# Side-chain requirements of a minibinder against the YjcQ protein

The target is the YjcQ protein, with the sequence: MAKDDYFVLAYRILRYLYECFKAGEQAELEMFGPDALGINNGYWINLLESLVVEGYITGISFRSAVGRIHEAKVYGAKITQKGIEFLEDNSKMKKAAQFLRSVKETVPGL

The starting minibinder has the sequence: QPKSKKEIMREQAREKAEQLFEEAQALGLDFDEALDFFDENFAGKSGYSAKTVFMVFAFFMDLLIEASQ

Structure prediction before any mutation:
């Protein structure tokens, strides 16, 4: 199982932001940045863009320049109600778990 | 080599996650059951900061993923 699976990482980001939401605390970029997630910057930006476009998080804007990799500006990342609903839907964690079991079943001797 | 406050928190979170993982393993919980176990036995309890809950969760989830290998 890849720790960099989209749904695994999305869940980790949203989980952190939800804990901040409940605590009334400002989310810190170092807790969900590319280094924290163990992924390259391009994938991290794509992942954040996906979460923003889907309406799961706010407080992030994106900039693309001609001939350059686009950038993310995090000015106050917050989870939305839609993002909270994503976390409360156990079926998405079950899908991530089923993916993990699928990868395990393709490994001989297990 | 003096440890920062952040490094101490990270080490404590890893140790707690390992403890929770060992408890889940002892109960024979599958992946889904272990996630519910985490919520009921750690995240659902009062007094933990958002950083603490998330750091413990991240290590716990990593252990579950590694065990599924």
């Amino acid at each position: 199982m890849a720790k960099d699976d989209y749904f695994v990482l999305a869940y980790r980001i949203l989980r952190y932001l939800y804990e901040c939401f409940k605590a009334g605390e400002q989310a810190e970029l170092e807790m969900f940045g590319p280094d924290a997630l163990g992924i390259n910057n391009g994938y991290w930006i794509n992942l954040l863009e996906s979460l923003v476009v889907e309406g799961y998080i706010t407080g992030i804007s994106f900039r693309s320049a001609v001939g350059r990799i686009h950038e993310a500006k995090v000015y106050g990342a917050k989870i939305t109600q839609k993002g909270i609903e994503f976390l409360e839907d156990n079926s998405k964690m079950k899908k991530a778990a089923q993916f993990l079991r699928s990868v395990k079943e393709t490994v001989p001797g297990l | 080599q003096p440890k920062s406050k952040k490094e101490i928190m990270r080490e404590q979170a890893r140790e707690k996650a390992e403890q929770l993982f060992e408890e889940a393993q002892a109960l024979g919980l599958d992946f889904d059951e272990a996630l519910d176990f985490f919520d009921e036995n750690f995240a659902g309890k009062s007094g933990y900061s958002a950083k603490t809950v998330f750091m413990v969760f991240a290590f716990f989830m990593d252990l579950l993923i590694e065990a599924s290998q």

None of these binders has been made or assayed; all structures and binding effects are computed predictions.

## Binder helix 2 and the C-terminal end

The first variant combines F31W, in binder helix 2, with Q69M at the C-terminus. Its parent, the starting design, cannot be placed reliably on the target, so neither original residue has assignable contacts. If we introduce both mutations, we see essentially steady predicted binding. Binder W31 rests against target M93, and binder M69 against target M1 and A2, but these nonpolar contacts bring no clear advantage, and the parent is retained.

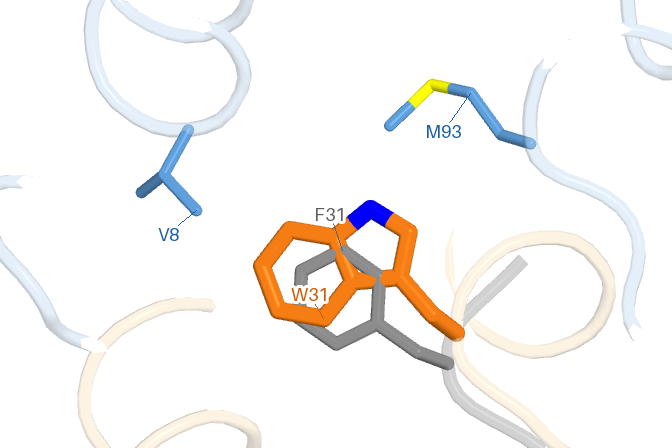
F31W near target V8 and M93, with the old binder overlaid on the new pose, the old side chain in gray, the new in orange and target residues in blue. Dashes in these pictures mark polar contacts in a single prediction; the text counts only contacts that most of the models share.

The next variant carries Y48F in a loop and I65M and E66A in helix 3, again at positions without defined partners. The computed effect on binding is neutral. The binder still lacks a dependable placement, so no contacts can be interpreted, and the mutations are set aside.

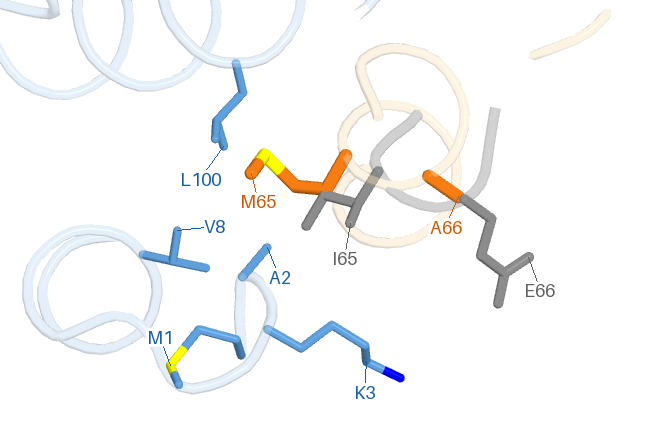
I65M and E66A, with target M1, A2, K3, V8 and L100.

F31H and F38D replace two helix 2 phenylalanines in the same unplaced parent, while E66R reverses a charge on helix 3. The prediction places this variant below the parent. Its position on the target is also uncertain. Losing hydrophobic surface may harm the fold or the interface, but the three changes cannot be separated.

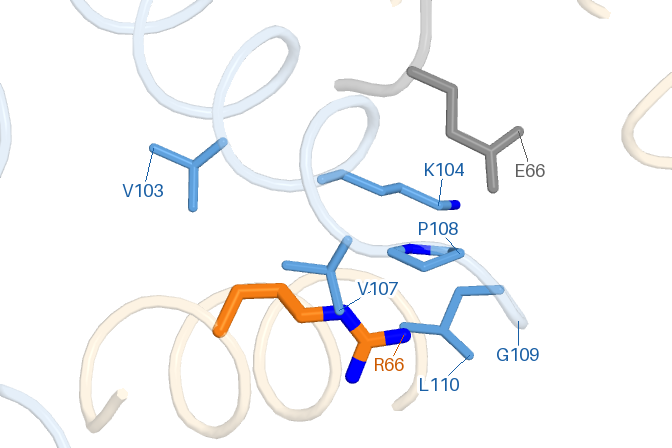
E66R near target V103, K104 and V107 to L110, with the old binder overlaid on the new pose.

## The middle of binder helix 3

A58S adds a hydroxyl to helix 3, and M61L puts a branched side chain one turn along; neither original residue has an established contact. Introducing the pair increases the predicted affinity, and the variant becomes the parent. Binder S58 now grazes target R12, and binder L61 lies against the same arginine. Leucine plausibly suits its aliphatic stem and serine its polar end, although neither mutation is assessed alone.

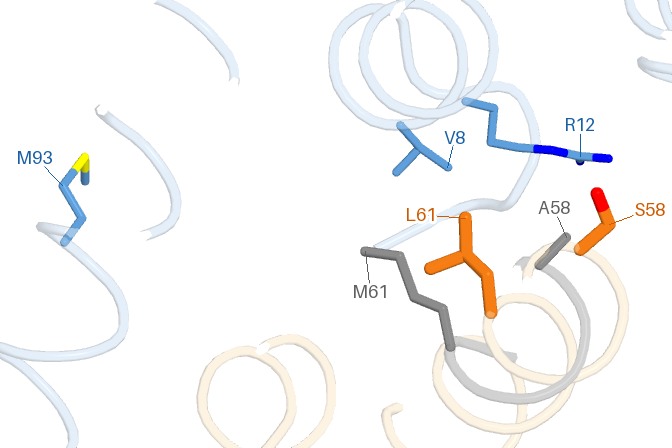
A58S and M61L, with target V8, R12 and M93.

F54Y modifies a helix 3 ring that sits against target R12, Y16 and M31. With this single mutation, we see tighter predicted binding, and it is carried forward. Binder Y54 keeps the same partners, while the backbone of binder S58 gains a hydrogen bond to target R12. Tyrosine preserves the aromatic packing, and its hydroxyl may favor a slightly different seating of the helix on this partly polar surface.

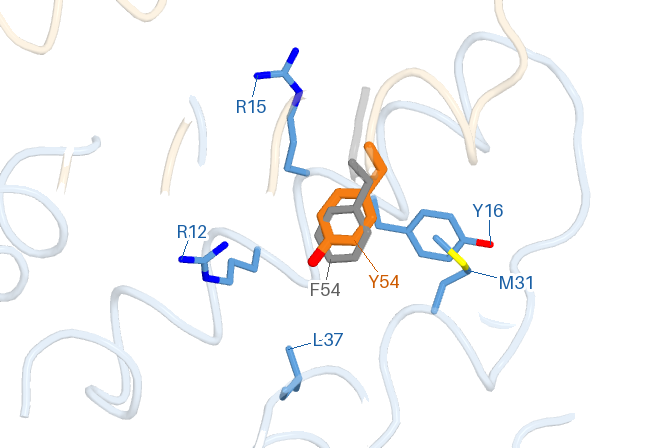
F54Y among target R12, R15, Y16, M31 and L37.

## Contacts with the target's C-terminal region

D30E lengthens a loop residue that forms a salt bridge with target R101, and L64M replaces a helix 3 leucine that leans on target F99. The modelled effect is unfavorable, so the parent stays. Binder E30 keeps the bridge, but binder M64 finds no lasting partner. Elsewhere, binder F38 and I65 gain packing with target R15 and M1, respectively, while binder K6 loses its bridge to target E30 and binder F31 leaves target K94. These scattered changes suggest a shift in position that costs more than it returns.

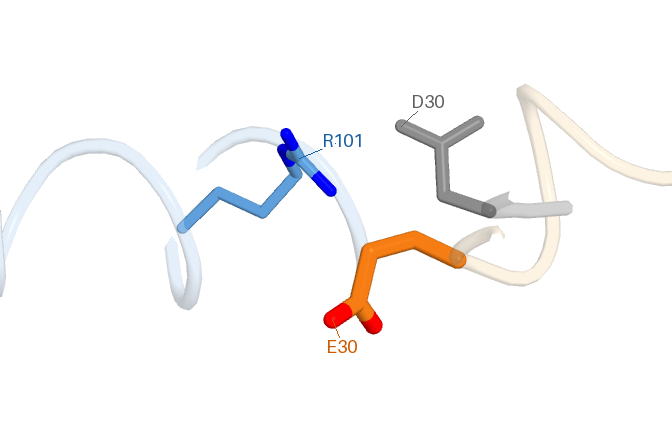
D30E beside target R101.

Q69R puts a positive charge on the terminal residue, which only brushes target A2 in the parent. The calculation ranks this variant below the parent. Binder R69 lies along target R101, which also forms a hydrogen bond with the backbone of binder S68. The added contacts do not explain the decline, though bringing two arginines together may carry an electrostatic cost.

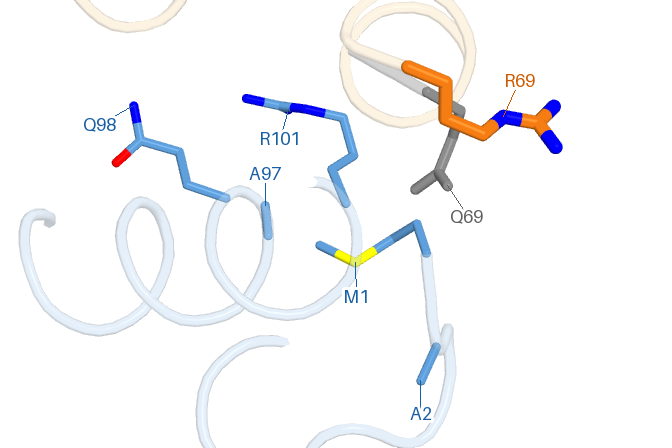
Q69R, with target M1, A2, A97, Q98 and R101.

F31V shrinks a helix 2 side chain that nestles among target M93, K94 and F99. Introducing it greatly decreases the predicted affinity. Binder V31 makes no persistent contact, and the backbone hydrogen bond from binder S58 to target R12 disappears. Valine is probably too short to reach the patch, and the loss seems to unsettle helix 3 as well. The larger tryptophan, by comparison, reaches target M93 and is tolerated in the starting design. Phenylalanine is kept.

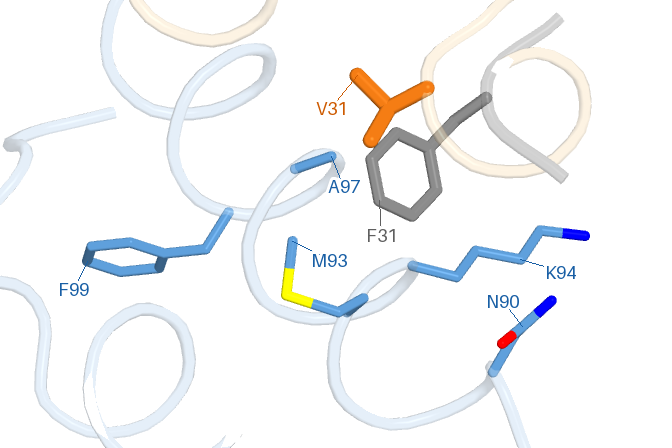
F31V facing target N90, M93, K94, A97 and F99.

The following variant combines E22A, I65L and S68A. Binder E22, in helix 1, has no stable partner; in helix 3, binder I65 touches target A97, while binder S68 hydrogen-bonds to that alanine's backbone and meets target F99. When all three are introduced, we see looser predicted binding, and the variant is dropped. Binder L65 turns to target V8, binder A68 only skims target R101, and binder A22 remains uninvolved. Weaker engagement around target A97 or an effect on the binder's own fold could be responsible.

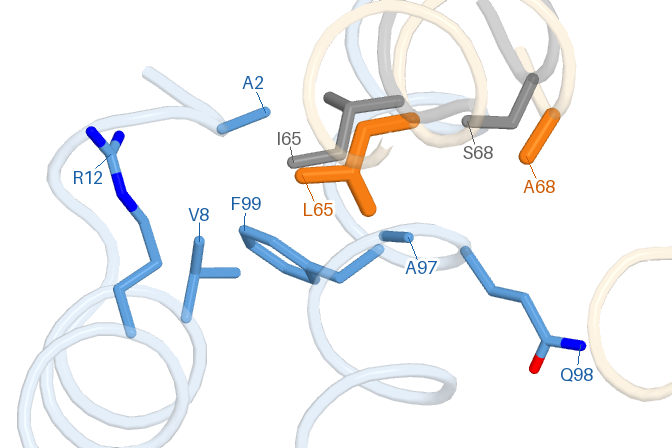
S68A and I65L, with target A2, V8, R12, A97, Q98 and F99.

## Around target R15 and the interface rim

D39Q neutralizes a helix 2 aspartate that pairs with target R15, and F57D places an acid where a helix 3 ring covers target Y11 and R15. For predicted binding, the combination is unfavorable and is not kept. Binder Q39 scarcely reaches the arginine. Binder D57 keeps both neighbors and hydrogen-bonds to target Y11, binder Y54 bonds to the backbone of target M31, and binder L61 gains target V8 and Y11. However, target R12 loses its hydrogen bond with binder S58 and its salt bridge with binder D62. The lost charge pairs and aromatic surface probably outweigh the gains.

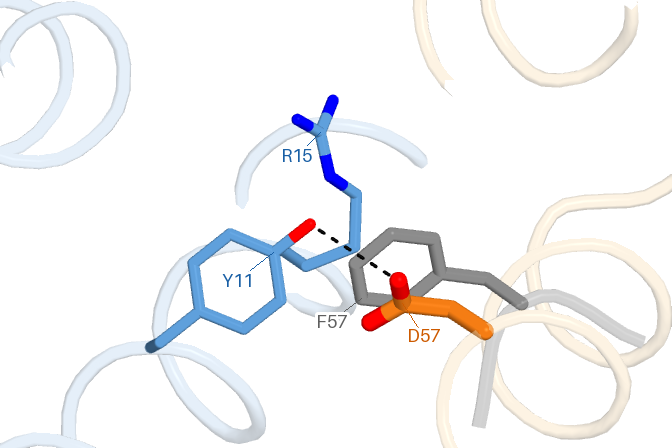
F57D beside target Y11 and R15.

S68A returns with Q1H at the N-terminus and G44N in helix 2. Of the old residues, only the serine engages the target, at A97 and F99. The prediction places this variant above the parent, and all three mutations are adopted. Binder N44 lightly touches target K22, while binder H1 and A68 have no steady partners. These contacts hardly explain the gain, but they suggest that the serine's hydrogen bond is dispensable.

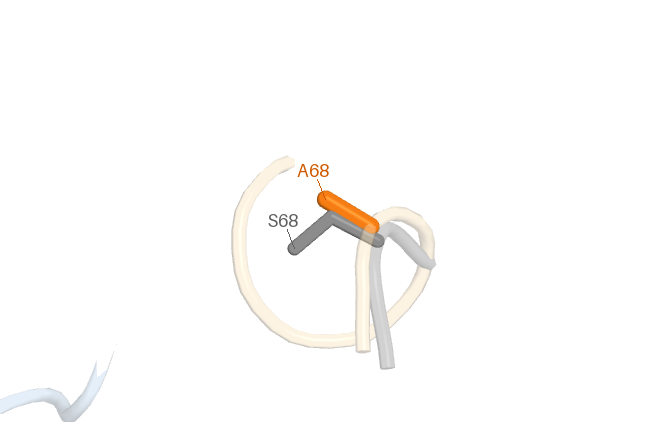
S68A, with the old binder overlaid on the new pose and no target residue near enough to be drawn.

K6T replaces a helix 1 lysine bridged to target E30. It comes with L29I, at a loop position without stable contacts, and Q69K, where glutamine grazes target M1 and A2. Introducing the set lowers the computed affinity, leaving the parent in place. Binder T6 and I29 do not engage the target, and binder K69 brushes target M1 and K104. Binder K51 takes over the bridge to target E30 and binder M55 meets target M31, but binder D32 loses its bridge to target K94 and binder Y54 leaves target R15. The compensation appears incomplete.

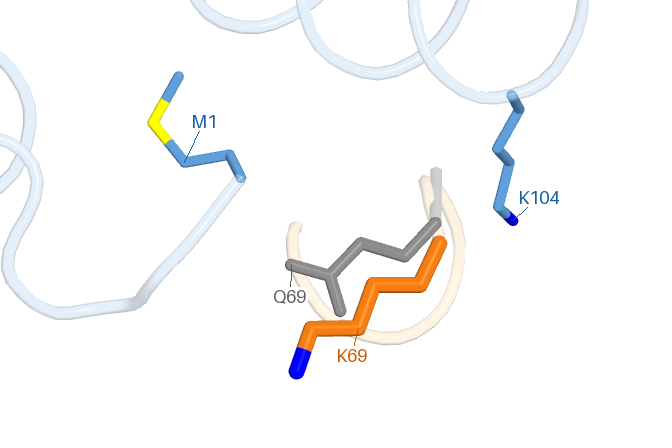
Q69K near target M1 and K104, with the old binder overlaid on the new pose.

D39E lengthens the acid paired with target R15, alongside the loop mutations L29V and S49V. Binder L29 has no regular partner, and binder S49 just reaches target E25. If we make these changes, we see far looser predicted binding, and none is retained. The binder can no longer be placed with confidence. The salt bridge may depend on side-chain length, or the β-branched valines may distort the loops, but no contacts are available to decide.

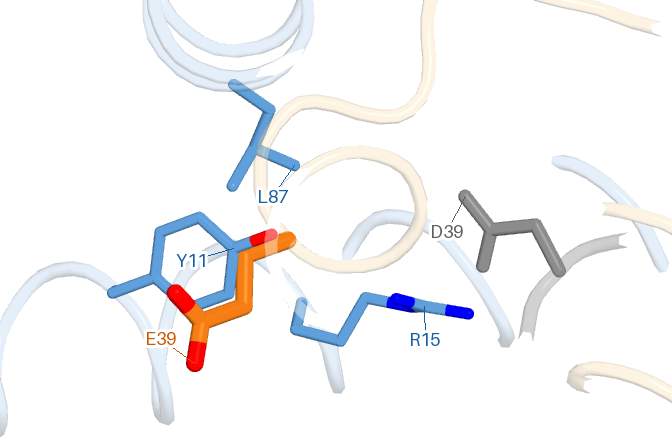
D39E near target Y11, R15 and L87, with the variant overlaid on the earlier design's pose.

D36L and F38L in helix 2 accompany A50G in helix 3. Binder D36 has no steady contact and binder F38 skims target R15, whereas binder A50 fits against target E19 and C20 and bonds through its backbone to target E25. The expected effect on binding is strongly unfavorable, and the parent stands. Neither leucine engages the target, and binder G50 has only glancing contact with target E19, A23 and E25. Glycine removes a packing methyl group and may fray the helix, although the helix 2 mutations could share the blame.

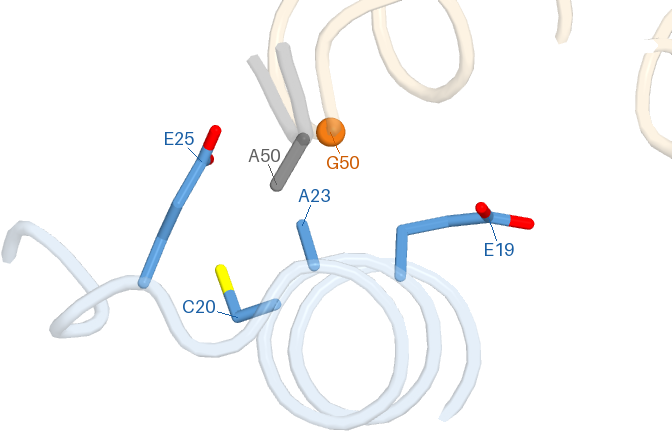
A50G, with target E19, C20, A23 and E25.

## Along the binding face of helix 3

I65L now appears with Q12N in helix 1 and G47K in a loop. In the current parent, binder I65 lightly touches target V8 and R12, and the other two positions lack stable contacts. The calculation ranks this variant above the parent, which it replaces. Binder L65 settles against target M1, while binder N12 and K47 remain unengaged. The new packing may help, but I65L also occurs in an earlier, poorer variant, so its context or its companions may matter as much.

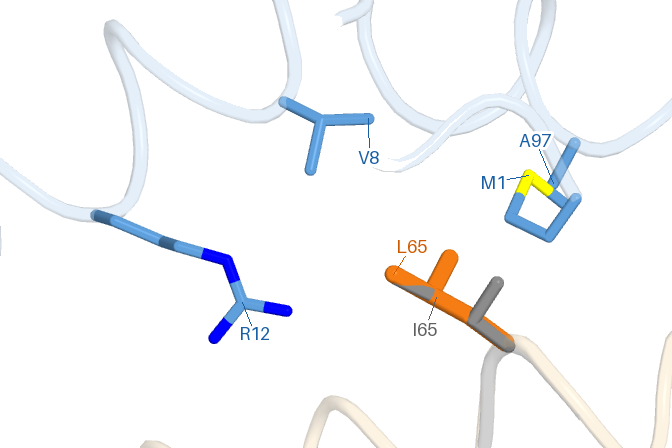
I65L near target M1, V8, R12 and A97, with the old binder overlaid on the new pose.

L35G, F57N and L61V change three hydrophobic residues. Binder L35, in helix 2, grazes target Y11, N90 and M93; binder F57 covers target Y11 and R15; and binder L61 rests on target R12 and M93. Introducing the mutations sharply reduces the predicted affinity, and they are discarded. No reliable binding arrangement remains. The likely cause is the combined loss of nonpolar surface, perhaps compounded by a glycine within a helix.

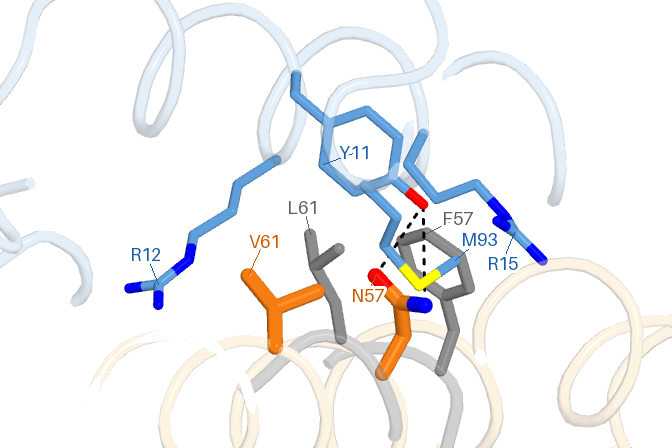
F57N and L61V, with target Y11, R12, R15 and M93.

F37W enlarges a helix 2 residue without a steady target partner, while V53T and L65M alter helix 3 residues that contact target E19 and M1, respectively. With these three introduced, we see tighter predicted binding, and all are kept. Binder W37 stays unengaged, binder T53 remains against target E19, and binder M65 reaches target A2, V8 and A97. Binder F31 gains target A97 and binder L35 gains target K94, although binder L61 leaves target M93. Threonine may better suit the neighboring glutamate, and flexible methionine may fit between the target's two terminal regions. Neither effect is isolated, and the early variant containing I65M shows no benefit.

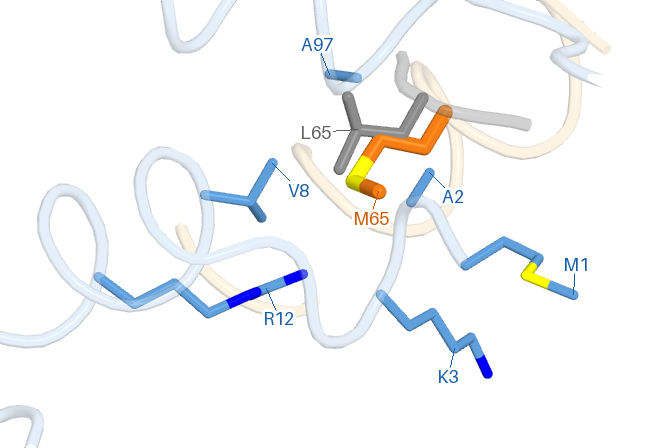
L65M among target M1, A2, K3, V8, R12 and A97.

## The interface as a whole

This last variant is the best overall, with a confidently modelled interface and predicted binding far better than that of the starting design. It differs from the start by Q1H, Q12N, F37W, G44N, G47K, V53T, F54Y, A58S, M61L, I65M and S68A.

Its sequence is: HPKSKKEIMRENAREKAEQLFEEAQALGLDFDEALDWFDENFANKSKYSAKTTYMVFSFFLDLLMEAAQ

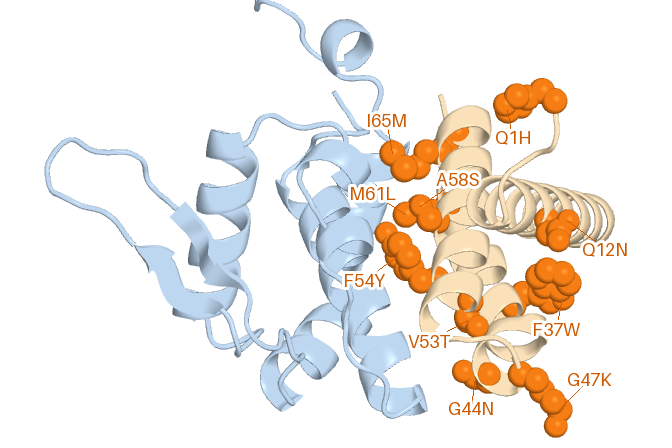
The final complex, with the target in pale blue, the binder in pale orange and side chains that differ from the start as orange spheres.

The predictions favor a binder whose helix 3 lies across target Y11, R12, R15 and Y16. Target R12 is the focus: binder Y54 and L61 pack against it, binder S58 hydrogen-bonds to it, and binder D62 pairs with its charge. Tyrosine at binder position 54 is the only improvement isolated by a single mutation, while serine at 58 and leucine at 61 are supported as a pair. The same helix appears best served by an aromatic ring at 57 and by alanine at 50, against target E19 and C20. Position 65 accommodates several nonpolar side chains, depending on context.

On binder helix 2, the predictions favor a large hydrophobic ring at position 31, facing the target helix around K94 and supported by binder L35. Complementary charges surround this packing, with binder D39 opposite target R15, binder D32 opposite target K94, binder K6 and K51 opposite target E30, and binder K51 also reaching target E28.

The clearest changes to avoid are shrinking binder F31 to valine and, less severely, placing arginine at binder position 69. Evidence from combined mutations also argues against glycine at binder positions 35 and 50, small polar residues at 57, and replacement of binder D39. New contacts alone do not ensure better predicted binding, particularly when they come at the expense of those around target R12 and R15.